# Mutations in a minibinder against a Bacillota methyltransferase

The starting design was a 72-residue minibinder that laid two helices across strands and neighbouring loops of its target, a class I SAM-dependent methyltransferase from Bacillota.

Target sequence: MNLAKRILDVCCGSKLFWFQKHHPDVVYMDIRQEHGDIHGKHVHVDPDVIGDFRNIPYDDGRFDMVVFGPPHLRWAGPNSIMKAQYGQLSETWSQDIAQGFKECMRVLKSGGFLIFKWNECQIRVNEVLKLMDTTPLFGNRRGDTHWLVFTKKECQNEEIS

Starting design: MSAEERALEMFVRQLELLIRLEREGAPSGALRRQLRRLVQAVAEGPPSPELFAKMRAFERRLEEELRRARAQ

Folding the sequences together gives this model.
Amino acid sequence: MNLAKRILDVCCGSKLFWFQKHHPDVVYMDIRQEHGDIHGKHVHVDPDVIGDFRNIPYDDGRFDMVVFGPPHLRWAGPNSIMKAQYGQLSETWSQDIAQGFKECMRVLKSGGFLIFKWNECQIRVNEVLKLMDTTPLFGNRRGDTHWLVFTKKECQNEEIS
Amino acid sequence: MSAEERALEMFVRQLELLIRLEREGAPSGALRRQLRRLVQAVAEGPPSPELFAKMRAFERRLEEELRRARAQ
Repeated sequence: MNLAKRILDVCCGSKLFWFQKHHPDVVYMDIRQEHGDIHGKHVHVDPDVIGDFRNIPYDDGRFDMVVFGPPHLRWAGPNSIMKAQYGQLSETWSQDIAQGFKECMRVLKSGGFLIFKWNECQIRVNEVLKLMDTTPLFGNRRGDTHWLVFTKKECQNEEIS
Repeated sequence: MSAEERALEMFVRQLELLIRLEREGAPSGALRRQLRRLVQAVAEGPPSPELFAKMRAFERRLEEELRRARAQ
């Protein structure tokens, strides 16, 4: 087996994150694998790994970067295009998000970066940030969508004086 | 496009390049420290034209180092 990919997209969806689908250094993960056409919009979720962000199937410190864009909708109609594209949170969403963040940090390498995407149309980003045991370094907001960057503390031996 | 959004995109690109460079076996410690300094500068306030110039220069350096590593 060739050397492992260094980036994990934990809730990849249709791989609309950033610039490329099928990036050679990204493991694309999602709990879903599905295809559909809803209101003329094609939904294609085809991850490399089918997995649950609450129990990520990789060792501690495996990745240099983790992208965590979990579902942000608590409430959606049965025919919602947004639900089809992004999924829906369960009644235990706060526990699920907290566990997901913990798992993302676990698999993240010391000194690595977690990119958290959240749309606050239903649940305010401040409520989600309370679930996390660290604060973001910086971020961007466009409309209701936030992109927040977190880092995992580096080992002292990697930071020479 | 906001300055913060642009800085985020540049950061992600730079981290991707650094990861590719490390995959080629090249030493990366100094480059990772530089990336962290640039990220910290973005975190401290709205990115300035001077900061963007530094980020562009760092990106070019990473691309050059990657080309060298792949040629070996």

The binder's Leu8, Phe11 and Leu15 in helix 1, with Val39, Val42 and Ala43 in helix 2, covered a hydrophobic patch formed by target Met65, Phe113, Leu137, Phe138, Trp147 and Val149. Salt bridges and hydrogen bonds surrounded it. All structures and mutational effects were computed predictions, not measurements.

Each mutant was made from, and compared with, the incumbent, the best binder design so far.

## p.Arg32Leu

Binder Arg32, in helix 2, formed a salt bridge with target Asp64. With leucine there, predicted binding was reduced. The mutant could not be placed reliably on the target, but losing the charge pair was a plausible cause.

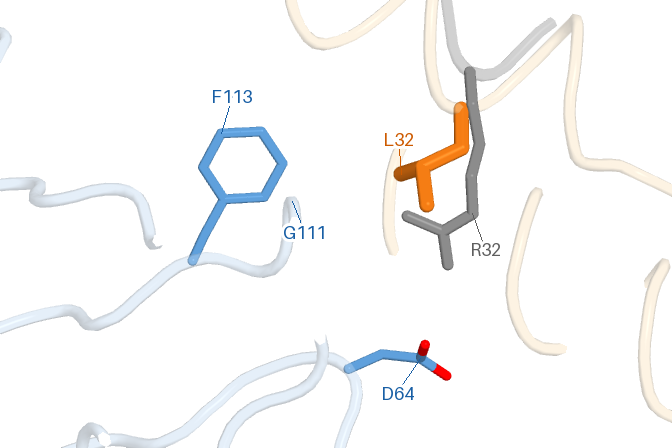
The p.Arg32Leu site, with the old side chain in gray, the new one in orange, and target Asp64, Gly111 and Phe113 in blue. Throughout, dashed lines are the polar contacts of just the one model drawn; some don't hold up in repeat predictions, and the text doesn't count them.

## p.Arg36Tyr

One turn along, binder Arg36 hydrogen-bonded to the target's Gly111 backbone and Thr151, and paired with its Glu154. Tyrosine left predicted binding essentially unchanged and was not kept. It preserved the backbone bond and rested against target Gly111 and Phe113, so new packing may have offset the lost polar contacts.

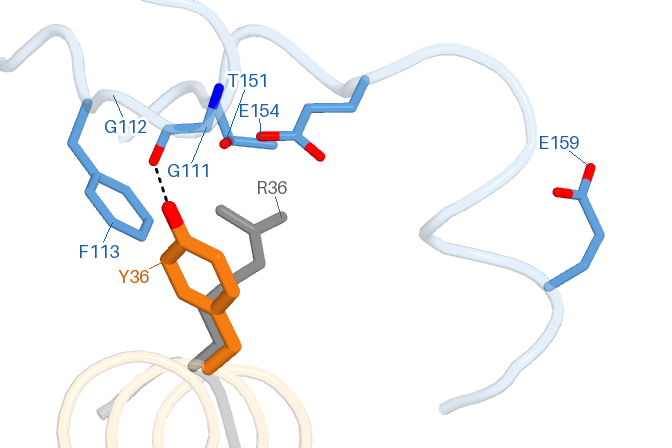
The p.Arg36Tyr site with target Gly111, Phe113, Thr151 and Glu154.

## p.Arg20Lys

Binder Arg20, in helix 1, only grazed target His23 and Asp25. The lysine mutant underperformed in silico, and its position on the target was uncertain. The charge was conserved, and such faint starting contacts did not explain the loss.

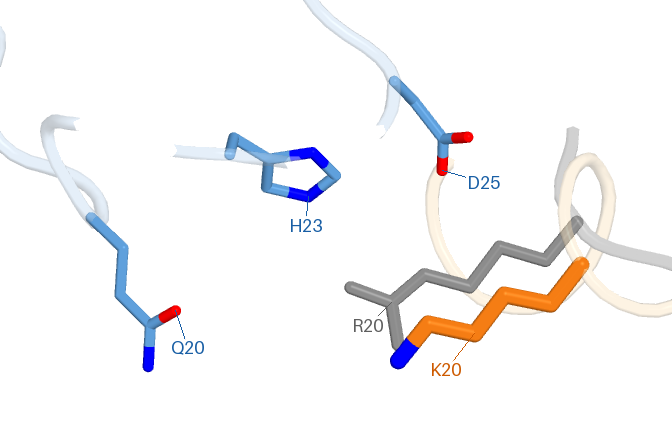
The p.Arg20Lys site with target Gln20, His23 and Asp25.

## p.Arg36His

Histidine replaced the binder arginine that reached target Gly111, Thr151 and Glu154. Predicted binding was greatly improved, and this mutant became the incumbent. His36 kept the bond to the target's Gly111 backbone and packed against that glycine and Phe113. Tyrosine had made the same contacts, so these alone did not explain the gain; the smaller ring may have fitted more comfortably.

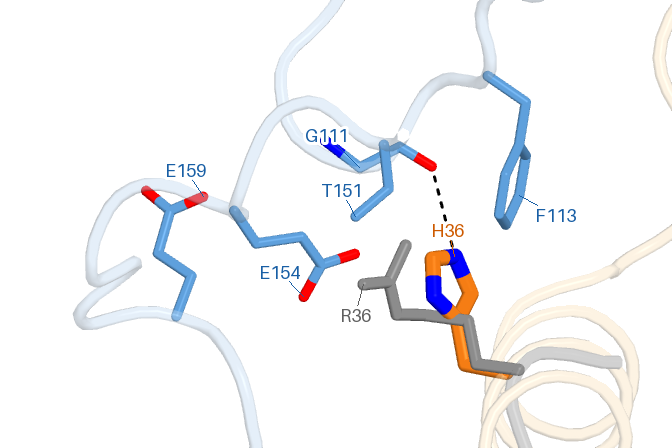
The p.Arg36His site with target Gly111, Phe113, Thr151 and Glu154.

## p.Phe11Tyr and p.Ile19Phe

In helix 1, binder Phe11 lay against target Phe113, Phe138 and Val149, while binder Ile19 met target Arg6, Ile7 and Asp64. The double mutant was far less likely to bind, by the model, and had no dependable pose. A buried hydroxyl at position 11 or crowding at 19 could have been responsible.

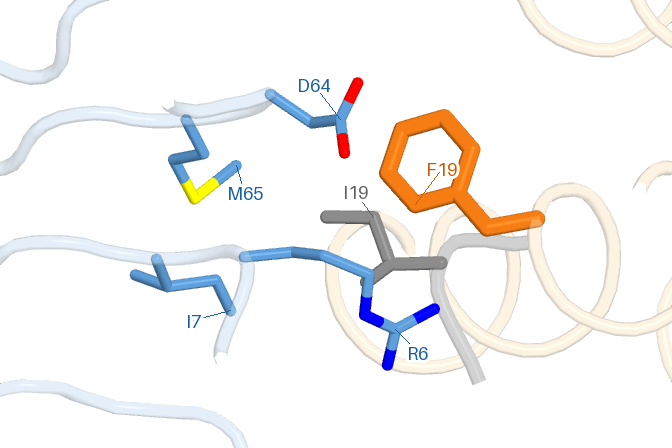
The p.Ile19Phe site with target Arg6, Ile7, Asp64 and Met65.

## p.Glu5His

Early in helix 1, binder Glu5 touched target Asn140 and formed a salt bridge with target Arg142. Histidine was predicted to destabilize the complex severely. It stayed against Asn140 and hydrogen-bonded to it, but the salt bridge disappeared, as did the contact between binder Leu15 and target Phe113. A largely neutral ring was probably a poor substitute for an acid beside arginine.

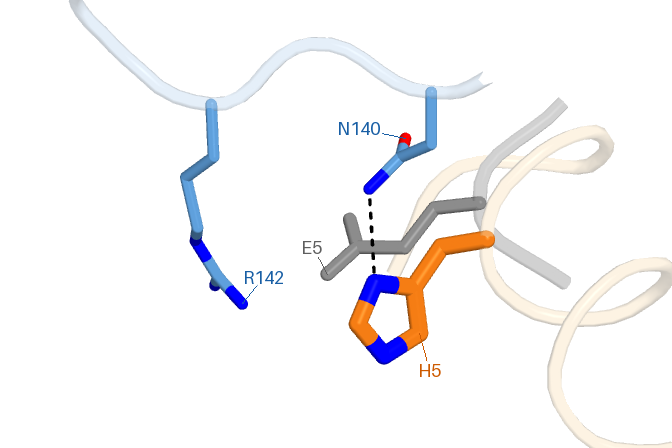
The p.Glu5His site with target Asn140 and Arg142.

## p.Ile19Lys and p.Val39Trp

Binder Ile19 contacted target Arg6, Ile7 and Asp64, and binder Val39 sat on target Phe113 and Phe138. Together, the mutations sharply reduced predicted binding, leaving no trustworthy arrangement to inspect. Lysine may have been costly to shield from water, or tryptophan too large for valine's space.

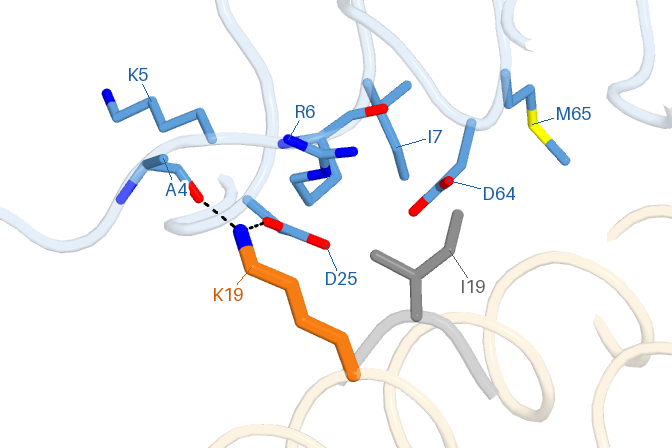
The p.Ile19Lys site with target Arg6, Ile7, Asp25 and Asp64.

## p.Ala43Glu

Binder Ala43, in helix 2, rested on target Leu137. The glutamate mutant underperformed by a wide margin in silico. Its placement was unresolved, but a longer, charged side chain probably suited this hydrophobic contact much less than a methyl group did.

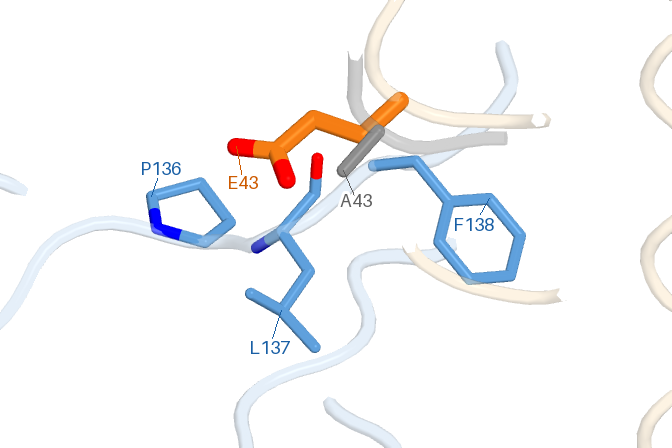
The p.Ala43Glu site with target Pro136, Leu137 and Phe138.

## p.Arg23Val

Binder Arg23, in helix 1, lay against target Asp25 and formed a salt bridge with it. Valine improved predicted binding and joined His36 in the incumbent. Val23 only brushed target Ala4, Arg6 and Asp25, but binder Arg20 now paired with Asp25. Removing one of two nearby arginines may have let the other engage the acid more favorably.

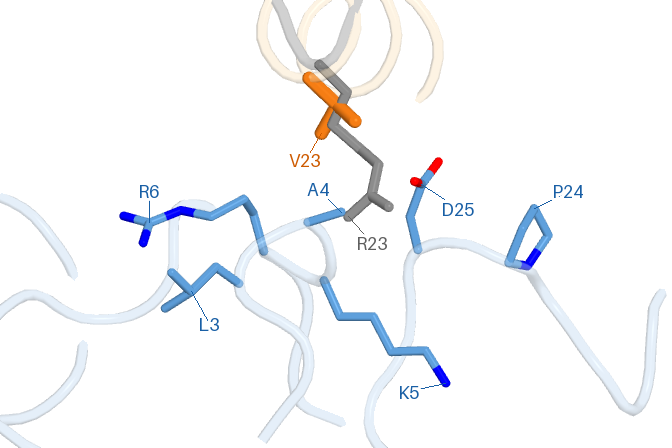
The p.Arg23Val site with target Ala4, Arg6 and Asp25.

## p.Ile19Gln and p.Leu35Ile

In this incumbent, binder Ile19 met target Ile7, Asp64 and Met65, while Leu35 of binder helix 2 skimmed target Phe113. By the model, the double mutant was much less likely to bind, and no clear pose emerged. A polar amide beside nonpolar target residues was one possible cause; isoleucine's weaker preference for helices was another.

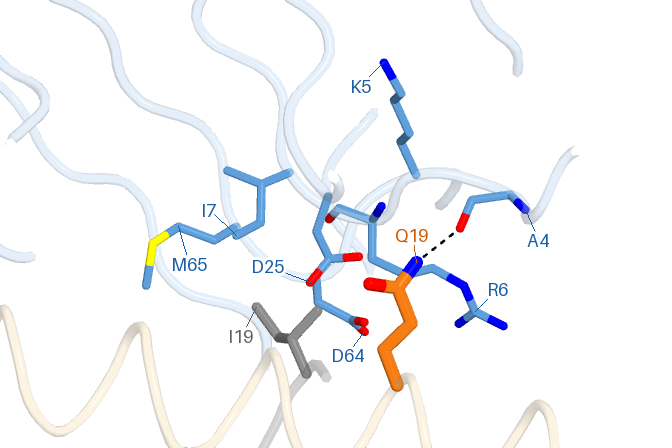
The p.Ile19Gln site with target Ile7, Asp64 and Met65.

## p.Leu15Phe and p.Val42Ala

Binder Leu15 nestled against target Met65 and Phe113, and binder Val42 against target Phe138. Predicted binding fell steeply when both were replaced, and the binder's position became uncertain. Phenylalanine may have overfilled one site, or alanine left a gap at the other; the effects could not be separated.

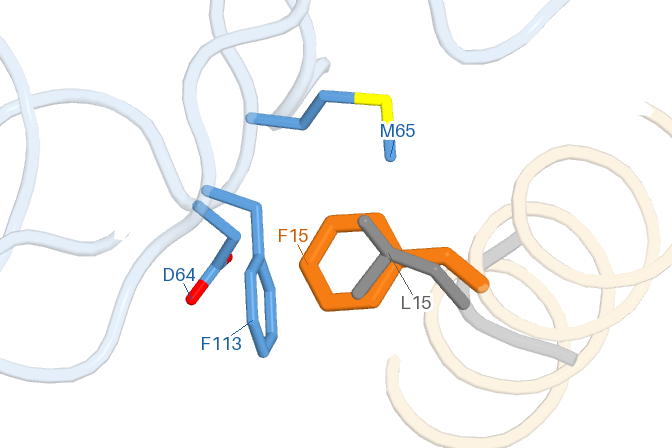
The p.Leu15Phe site with target Asp64, Met65 and Phe113.

## p.Leu8Asp and p.Ile19Glu

Binder Leu8 covered target Phe138 and Trp147, while binder Ile19 adjoined target Ile7, Asp64 and Met65. The two acids were predicted to destabilize the complex greatly, and gave no reliable pose. Either could have buried a charge against nonpolar surface, and target Asp64 might also have repelled the glutamate.

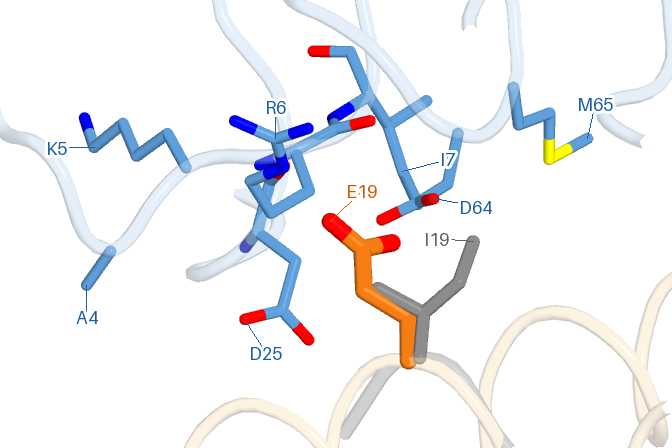
The p.Ile19Glu site, with the mutant laid onto the earlier design's pose, beside target Ile7, Asp64 and Met65.

## p.Ala3Pro and p.Glu4Lys

At the start of binder helix 1, Ala3 made no consistent target contact and Glu4 touched target Asn140. The mutant was about as likely to bind as the incumbent, by the model, and was not carried forward. Pro3 likewise had no steady partner, Lys4 leaned on target Phe138, and binder Ile19 lost contact with target Met65. Proline is often tolerated in a helix's first turn, which may have applied here.

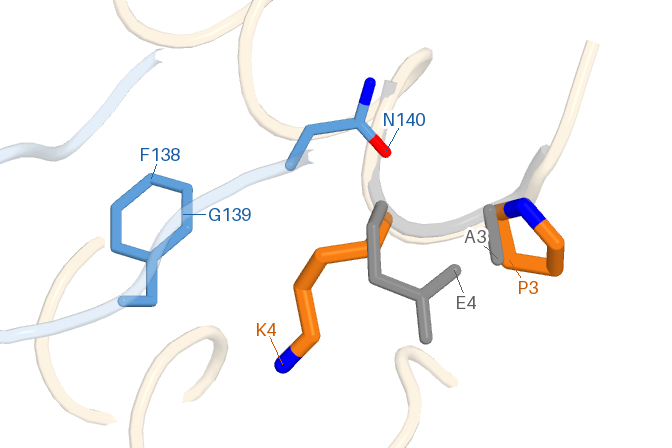
The p.Ala3Pro and p.Glu4Lys sites with target Phe138, Gly139 and Asn140.

## p.Glu4Tyr and p.Glu16Met

Binder Glu4 touched target Asn140, while Glu16, further along helix 1, scarcely reached target Trp18 and His23. This mutant outperformed the incumbent in silico and replaced it. Tyr4 lay against target Phe138, Met16 settled among target Ile7, Trp18, His23 and Met65, and binder Ser2 regained a hydrogen bond to target Asn140. Broader nonpolar packing probably helped, although neither mutation was tested alone.

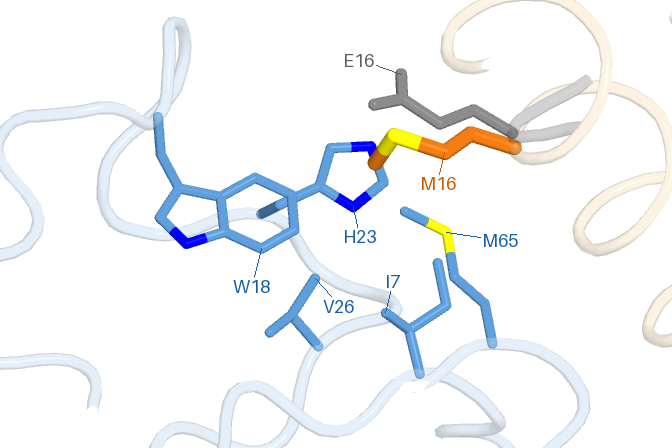
The p.Glu16Met site with target Ile7, Trp18, His23, Val26 and Met65.

## p.Ile19Leu

Binder Ile19 now contacted target Arg6, Ile7, Asp64 and Met65. Its isomer, leucine, reduced predicted binding. Leu19 kept those partners except Met65. Elsewhere, binder Val12 gained target Trp18, but binder Phe11 lost target Phe138 and Val149, and binder Leu15 lost target Phe113. Moving the side chain's branch point may have shifted how the whole helix sat.

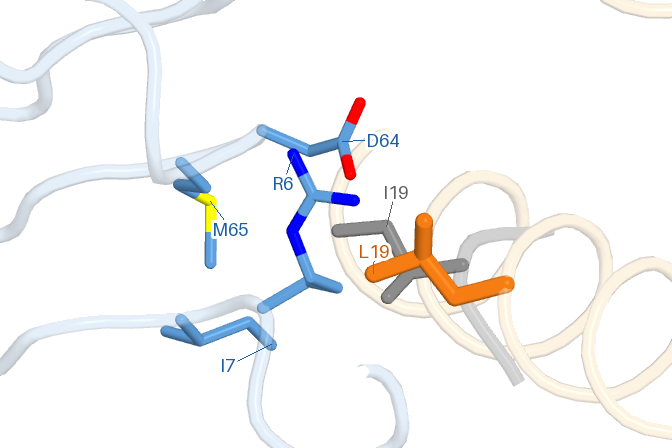
The p.Ile19Leu site with target Arg6, Ile7, Asp64 and Met65.

## p.Arg20Ala

Binder Arg20 lay against target Asp25, holding the salt bridge it had gained with p.Arg23Val. Alanine greatly reduced predicted binding. Ala20 hardly reached Asp25, and with binder Arg23 already gone, the acid was probably left without a charged partner.

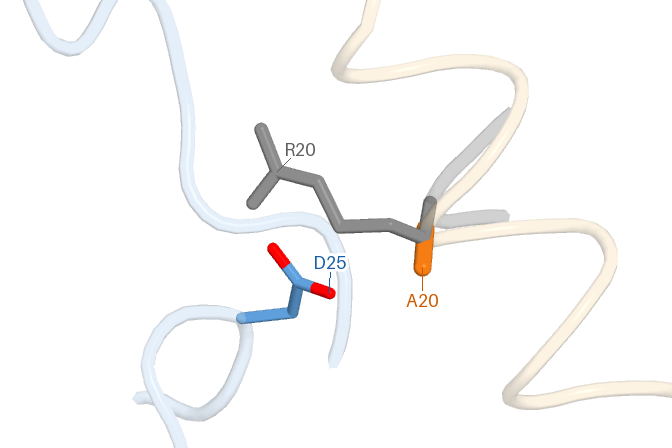
The p.Arg20Ala site with target Asp25.

## The resulting design and what the target favored

The best design carried p.Glu4Tyr, p.Glu16Met, p.Arg23Val and p.Arg36His. It far outperformed the start in silico, and its interface was predicted with confidence.

Final design: MSAYERALEMFVRQLMLLIRLEVEGAPSGALRRQLHRLVQAVAEGPPSPELFAKMRAFERRLEEELRRARAQ

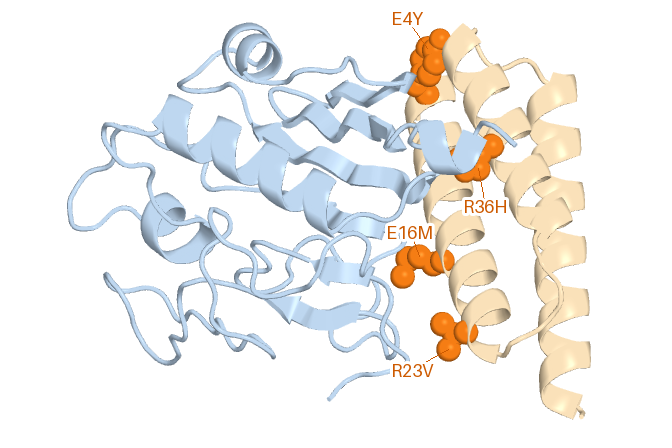
The whole final complex, with the target in pale blue, the binder in pale orange, and side chains that differ from the start as orange spheres.

The predictions favored a closely fitted hydrophobic face: binder Leu8, Phe11, Leu15, Ile19, Val39, Val42 and a small Ala43. Isoleucine was preferred even to leucine at position 19. Binder Tyr4 and Met16, favored as a pair, extended this face onto target Phe138 and toward target Trp18.

Around the rim, the predictions favored histidine at binder position 36 beside target Gly111 and Phe113, an acid at position 5 for target Arg142, and arginine at 20 for target Asp25, accompanied by valine at 23. Arginine was also preferred to leucine at 32, although its salt bridge was absent from the final interface.

The changes to avoid, by the model, were removing the charges at binder positions 5, 20 and 32, substituting lysine at 20, and placing glutamate at 43. Polar groups or bulkier rings elsewhere in the hydrophobic face also appeared unfavorable, though that evidence came from double mutants, in which no single mutation could be blamed.